Mutations in a minibinder against a DUF2867 domain-containing protein

The target was a DUF2867 domain-containing protein from Gammaproteobacteria.

Target sequence: MPVATSVPVDSLLASYQASGAFTDCYTLTVPGAITLPVWIEAFYTSRLFKVERGLIGLLMGMPASDALARQLALGELLHFSAWQVSARRPQEIVLAVGRTRSWLSVQPLPSNPPATRLFFGSAVVPLQPSGKLGVGFQALTGFHRLYSRCLLASAAQRLTAITAG

Starting binder sequence: STREEKLVLMVLAAVLQFALGFPQEILANPGAHSEEERRKARERKPILERAIEAVVRELQRLAVQFAEENGGSGDFEENEL

The predicted pose of the binder on its target:
Amino acid sequence: MPVATSVPVDSLLASYQASGAFTDCYTLTVPGAITLPVWIEAFYTSRLFKVERGLIGLLMGMPASDALARQLALGELLHFSAWQVSARRPQEIVLAVGRTRSWLSVQPLPSNPPATRLFFGSAVVPLQPSGKLGVGFQALTGFHRLYSRCLLASAAQRLTAITAG
Amino acid sequence: STREEKLVLMVLAAVLQFALGFPQEILANPGAHSEEERRKARERKPILERAIEAVVRELQRLAVQFAEENGGSGDFEENEL
Repeated sequence: MPVATSVPVDSLLASYQASGAFTDCYTLTVPGAITLPVWIEAFYTSRLFKVERGLIGLLMGMPASDALARQLALGELLHFSAWQVSARRPQEIVLAVGRTRSWLSVQPLPSNPPATRLFFGSAVVPLQPSGKLGVGFQALTGFHRLYSRCLLASAAQRLTAITAG
Repeated sequence: STREEKLVLMVLAAVLQFALGFPQEILANPGAHSEEERRKARERKPILERAIEAVVRELQRLAVQFAEENGGSGDFEENEL
């Protein structure tokens, strides 16, 4: 259901692509007028991300909570777990940790009834690609694509719970 | 069960890659970090790399098992682990 797409040319993610970083981008269109704060909260409180968040808290000592995710979403925090807010605009945000970037964006569609195109993307500021090419490297690339689609789908499901209430 | 095991391993791989980013950054920018941080990074990096390799091998095993259980003809896509 979520699909890979080209990085939008005017996005914060596009500046990483232009500077030679590895980038990818995934999208899903949902009904309703979804704002960036609602999308950020949905992503970082989704069931799948909460498993990742819990393991990070357990293994790395960097705990986070739904309350902190909501504060991040509202622009009240500049960091969340190990992520630092690198940039924010009205319809997009970039979170950074080390050389990785996570990008979330919303694009309202001119439709009746209203709909929103949701984005989740990543960037990695590379030093050098691995010199080895193998099944393990290819499987890791495939894993990333599948996991990114699962995260996006899980976040979209979370939107239903947030907006229904 | 194979779907559930795949999801668990995907989350574990994501967390391990997240963790690997820290020693990678330290070793790529040694002047910005203490000797103790560099020492820990040198110790931790290969451990995390081996753990990731083990998870990838298991994900690959599950992909093969899925194809066999569903009568797969080799339609496994690399991005459908």

Every structure here came from a model, and every effect on binding was predicted from those structures rather than measured.

The first candidate carried Val11Ala, and predicted binding was much stronger. In the binder's first helix, Val11 had rested against the target's Val51, Glu52 and Tyr147. Alanine gave up Val51, but the binder shifted, bringing its Leu7 to target Cys150 and its Val15 to target Leu59 and Met60. The smaller side chain probably let the helix settle more snugly. This design became the incumbent.

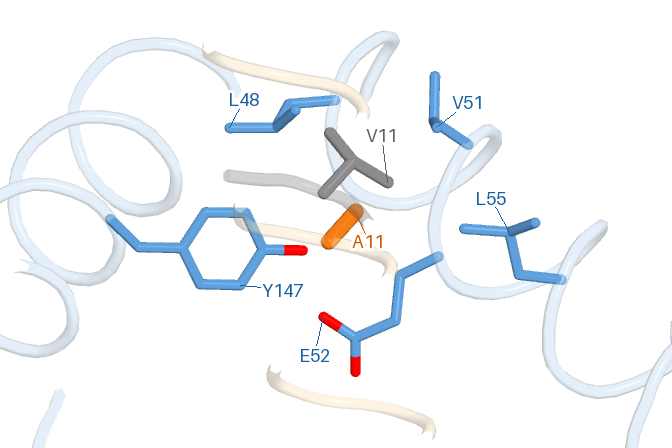
Val11Ala, with the old side chain gray, the new one orange, and target residues including Val51, Glu52 and Tyr147 blue. In every panel, a dashed line is a polar contact in that particular model; the text goes by what most predictions agree on, which may be fewer bonds.

Checked in silico, Glu25Leu looked like an upgrade. Farther along the same helix, the glutamate had only grazed target Leu127. Leucine lay against Gly98 and Arg99 in a target loop, and binder Gln24 also met that arginine. A nonpolar side chain may suit the exposed backbone at a glycine and the hydrocarbon stem of an arginine. Leu25 joined Ala11 in the incumbent.

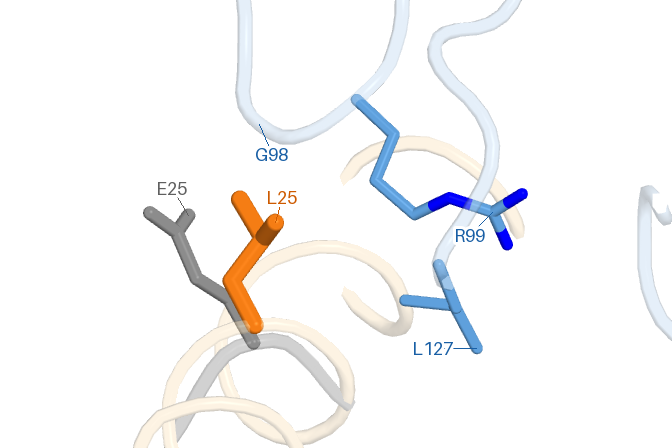
Glu25Leu beside target Gly98, Arg99 and Leu127.

Carrying Phe22Val, the binder was predicted to bind worse than the incumbent. The ring had reached from the first helix to target Val97 and Gly98, whereas valine found no lasting partner, apparently being too short to span the gap. Phe22 stayed.

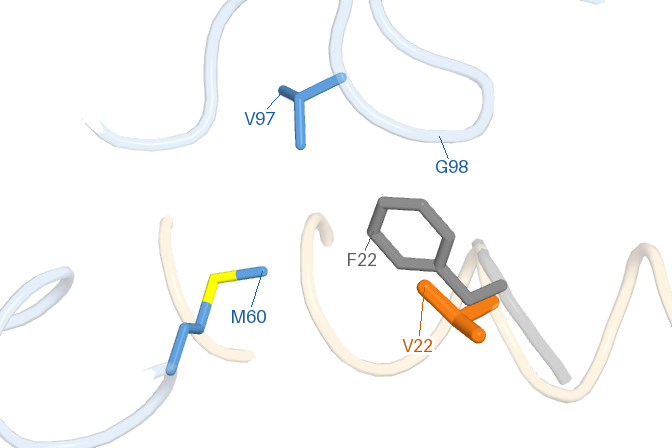
Phe22Val with target Met60, Val97 and Gly98.

Predicted affinity after Glu80Phe was essentially unchanged. In the binder's third helix, Glu80 had merely brushed target Leu146. Phenylalanine settled against target Phe143 and Leu146, and binder Glu77 formed salt bridges with target Arg145 and Arg149, while binder Gln60 lost Phe143. The added contacts brought no clear benefit, and the incumbent stood.

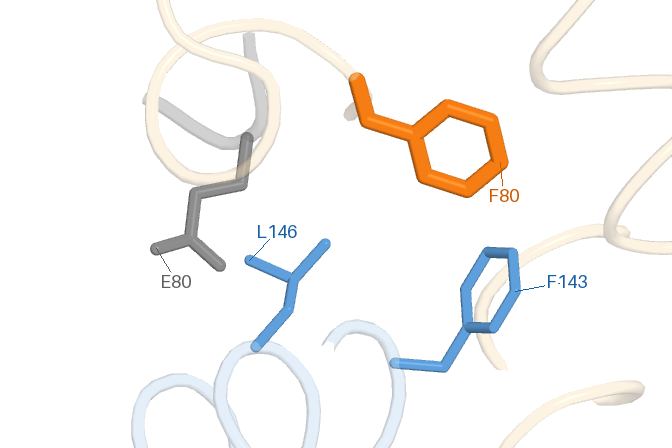
Glu80Phe near target Phe143 and Leu146, with the old binder laid onto the new pose.

Modelled binding after Glu80Asp was about the same. The shorter acid lost the faint touch on target Leu146, suggesting that this contact had contributed little. The mutation was not kept.

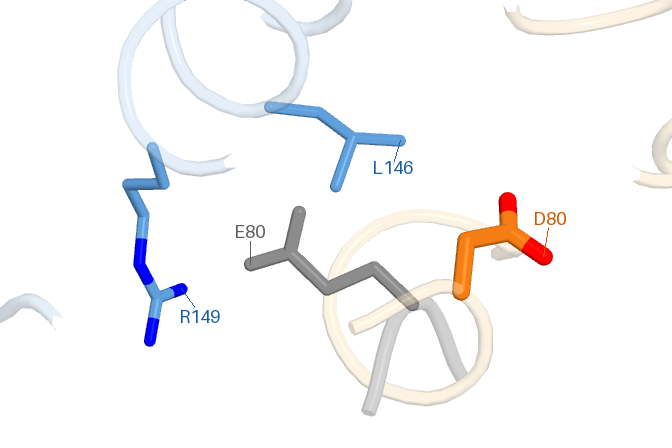
Glu80Asp with target Leu146 and Arg149.

In the computed comparison, Leu25Asp looked like a downgrade. Aspartate traded leucine's packing against target Gly98 and Arg99 for a salt bridge to that arginine. Nearby, binder Phe22 lost Gly98 and binder Gln24 lost Arg99. Both acids tried here fared worse than leucine, so this loop seemed to favor nonpolar cover over a charge pair, which must compete with water. Leu25 remained.

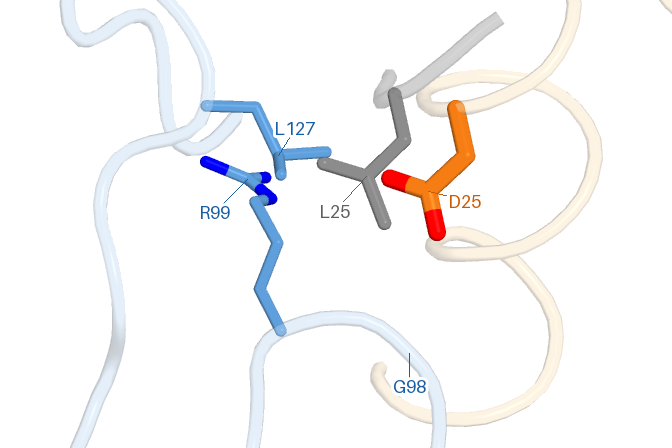
Leu25Asp beside target Gly98, Arg99 and Leu127.

With Gln60Met, the candidate was expected to bind much like the incumbent. Both side chains leaned from the second helix onto target Phe143, and making that contact more hydrophobic offered no evident gain. Glutamine was retained.

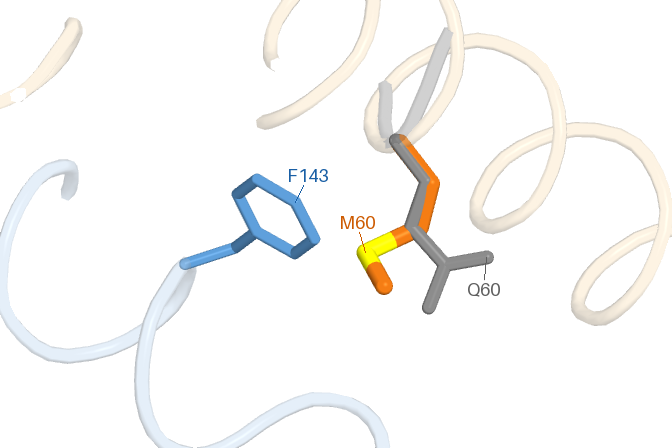
Gln60Met next to target Phe143.

Computed affinity after Phe18His was roughly unchanged. From the first helix, phenylalanine had nestled among target Glu52, Ile56, Trp83, Val97 and Thr100. Histidine lost Ile56 but hydrogen-bonded to Glu52 and kept the rest, while binder Val15 lost target Leu59. In this partly polar pocket, the hydrogen bond may have offset reduced packing. The incumbent kept Phe18.

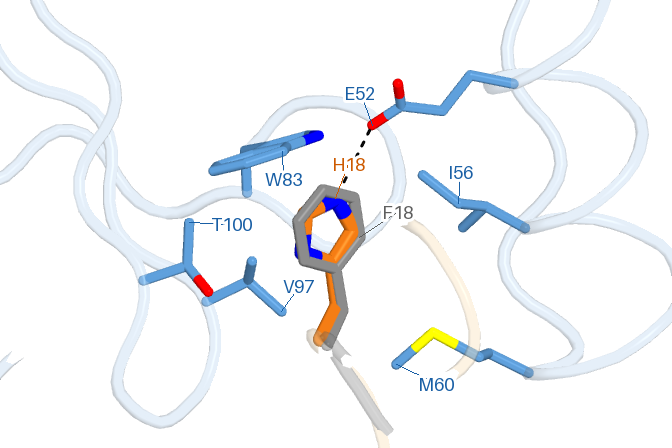
Phe18His among target Glu52, Ile56, Trp83, Val97 and Thr100.

Predicted binding after Leu59Val was much weaker. This residue in the binder's second helix touched target Phe143 both before and after, so its own contacts did not explain the drop. The first helix did change partners: binder Leu7 lost target Cys150, Ala11 lost target Tyr147, and Val15 lost the target's Leu59, although other contacts formed. Perhaps the shorter, beta-branched valine disturbed how the helices sat together. It was set aside.

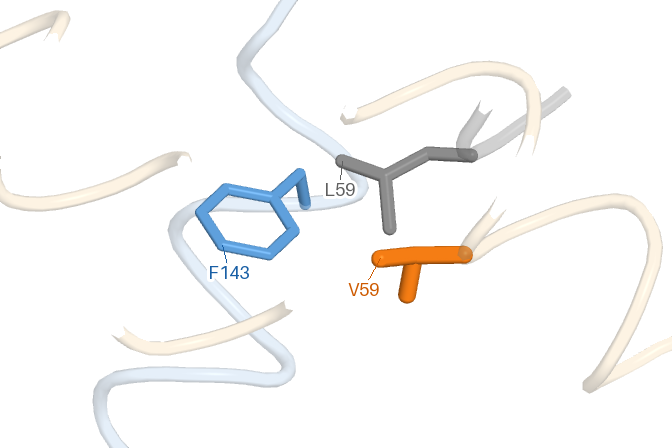
Binder mutation Leu59Val next to target Phe143.

Evaluated in silico, Leu7Met looked like a large downgrade. Early in the first helix, leucine had contacted target Leu48 and Cys150. Methionine kept Leu48 but exchanged Cys150 for target Arg47 and Val51, and the binder moved. Its Glu4 gained a salt bridge to Arg47, but its Ala11 lost target Tyr147 and its Val15 lost target Leu59 and Met60. Leucine's branched shape may have held the more favorable seating, and Leu7 was kept.

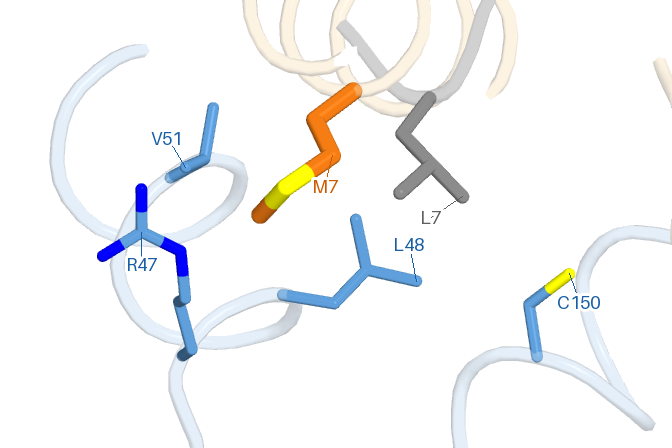
Leu7Met with target Arg47, Leu48, Val51 and Cys150.

Carrying Ala54Glu, the binder was predicted to bind like the incumbent. Neither residue at this second-helix position made sustained contact with the target, which probably explains why the charge was tolerated. The mutation was not carried forward.

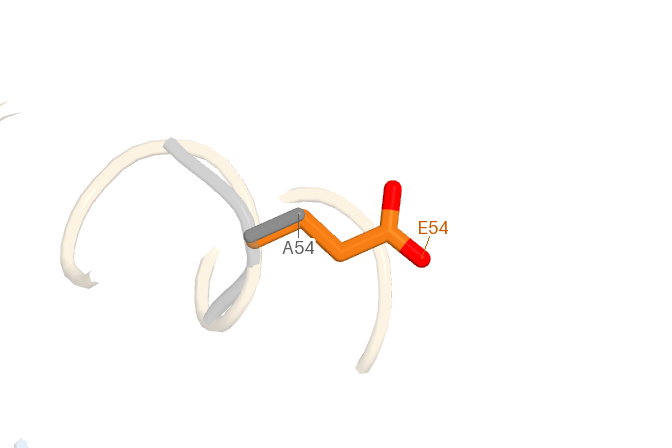
Ala54Glu, with no target residue near enough to be drawn.

Expected affinity after Val15Lys was sharply reduced. Valine had faced a target helix, touching Glu52, Leu55, Ile56, Leu59 and Met60. The lysine variant could not be placed reliably on the target, so its contacts were unknown. Burying a long, charged side chain in that mostly oily patch would plausibly be costly. Val15 stayed.

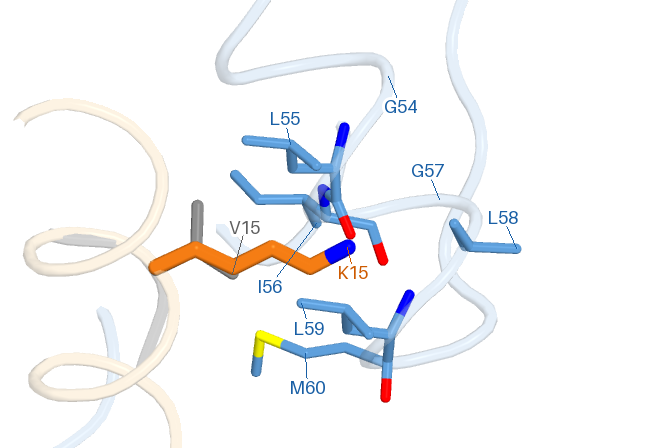
Val15Lys laid onto the earlier design's pose, near target Leu55, Ile56, Leu59 and Met60.

Computed binding after Val15Trp and Glu77Gln together was much weaker, again with no trustworthy placement. Tryptophan may have been too bulky for valine's seat by target Leu55 and Ile56. Glu77, in the binder's third helix, had only skimmed target Gly142, but neither mutation was tried alone, so the loss could not be assigned. Both were dropped.

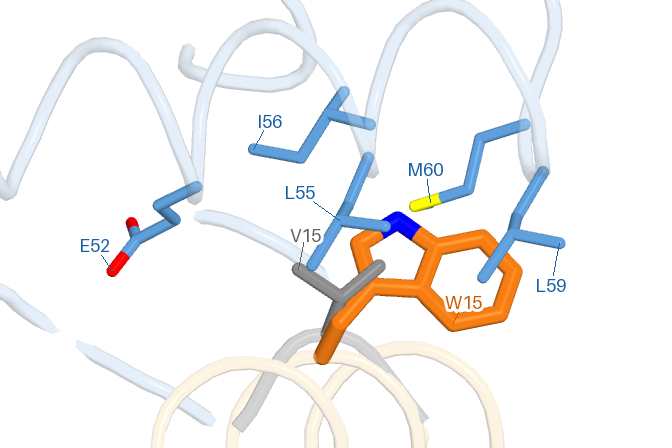
Val15Trp laid onto the earlier design's pose, near target Glu52, Leu55, Ile56, Leu59 and Met60.

In the model, Gly21Gln looked like a downgrade. This first-helix glycine had scarcely met target Arg99, whereas glutamine hydrogen-bonded to that residue's backbone and to target Thr100. Binder Phe18 and Phe22 gained target Met60, but binder Val15 lost target Leu59 and Met60, and Phe18 lost target Glu52. Making room for glutamine may have cost more than the hydrogen bonds repaid. Glycine remained.

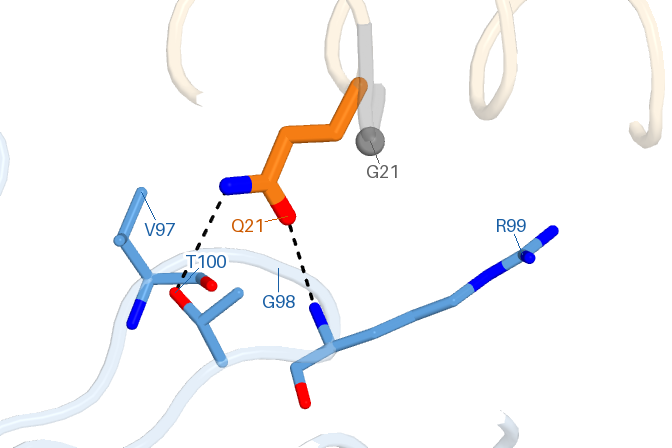
Gly21Gln beside target Val97, Gly98, Arg99 and Thr100.

With Phe18Lys and Glu80Leu, the candidate was predicted to bind about as well as the incumbent. Lysine formed a salt bridge with target Glu52 while lying along target Ile56, Trp83, Val97 and Thr100, and leucine rested on target Leu146. Lysine's long stem and charged tip may have suited the mixed pocket, though opposing effects of the two mutations could also have cancelled. Neither was kept.

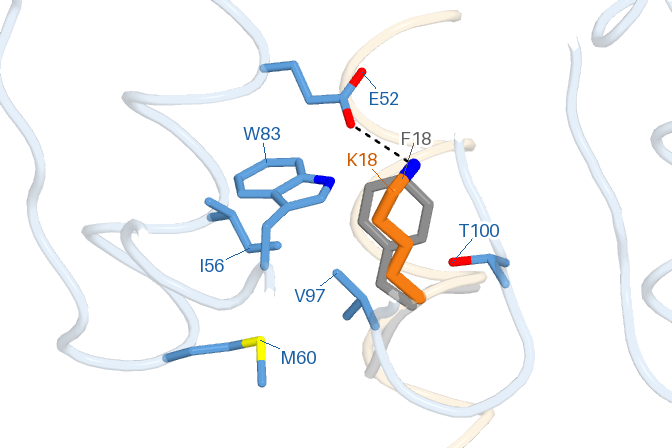
Phe18Lys among target Glu52, Ile56, Trp83, Val97 and Thr100.

Predicted affinity after Lys6Met and Glu80Phe together was improved. In the first helix, Lys6 had lacked a steady target partner, whereas methionine reached target Phe143, as did binder Ala63. Phe80 replaced a glancing touch on target Leu146 with packing against Leu146 and Cys150. The pair seemed to extend the cover over this target helix's hydrophobic face. Since Glu80Phe alone had been neutral, Met6 appeared to matter, either by itself or in cooperation with Phe80. Both were kept.

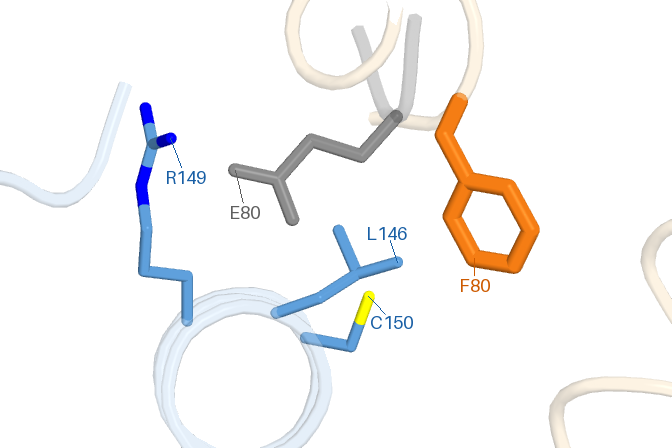
Glu80Phe with target Leu146, Arg149 and Cys150.

The best design overall therefore carried Lys6Met, Val11Ala, Glu25Leu and Glu80Phe. Its interface was modelled with confidence, and it was predicted to bind far better than the starting binder.

Final binder sequence: STREEMLVLMALAAVLQFALGFPQLILANPGAHSEEERRKARERKPILERAIEAVVRELQRLAVQFAEENGGSGDFEENFL

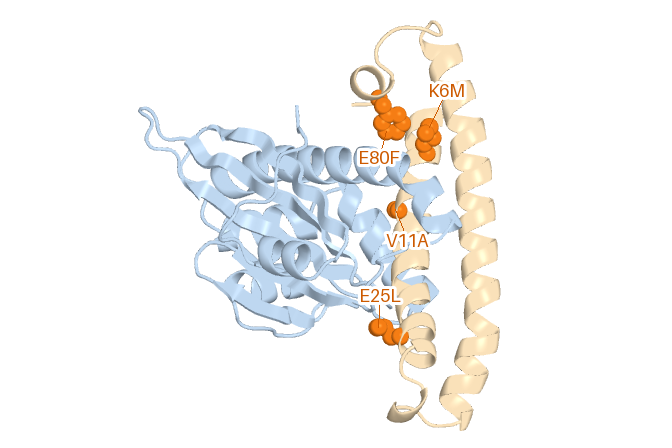
The whole final complex, with the target pale blue, the binder pale orange, and side chains that differ from the start as orange spheres.

Taken together, the predictions favored a largely hydrophobic interface carried by the binder's first helix. They preferred leucine at position 7 against target Leu48 and Cys150, a small alanine at 11 by target Tyr147, and a compact valine at 15 against the target helix bearing Leu55 and Met60. Toward the target's Gly98 and Arg99, they favored glycine at 21, a large ring at 22 and leucine at 25. Around target Phe143 and Leu146, they favored binder Leu59, plus Met6 paired with Phe80. Binder position 18 accepted histidine able to pair with target Glu52, and positions 54 and 60 tolerated the changes tried.

The predictions argued against extra bulk at binder positions 11 and 21, shortening to valine at 22 or 59, methionine at 7, acids at 25, and lysine or probably a large ring at 15. A new salt bridge or hydrogen bond was not enough to improve predicted binding when neighboring residues lost their packing.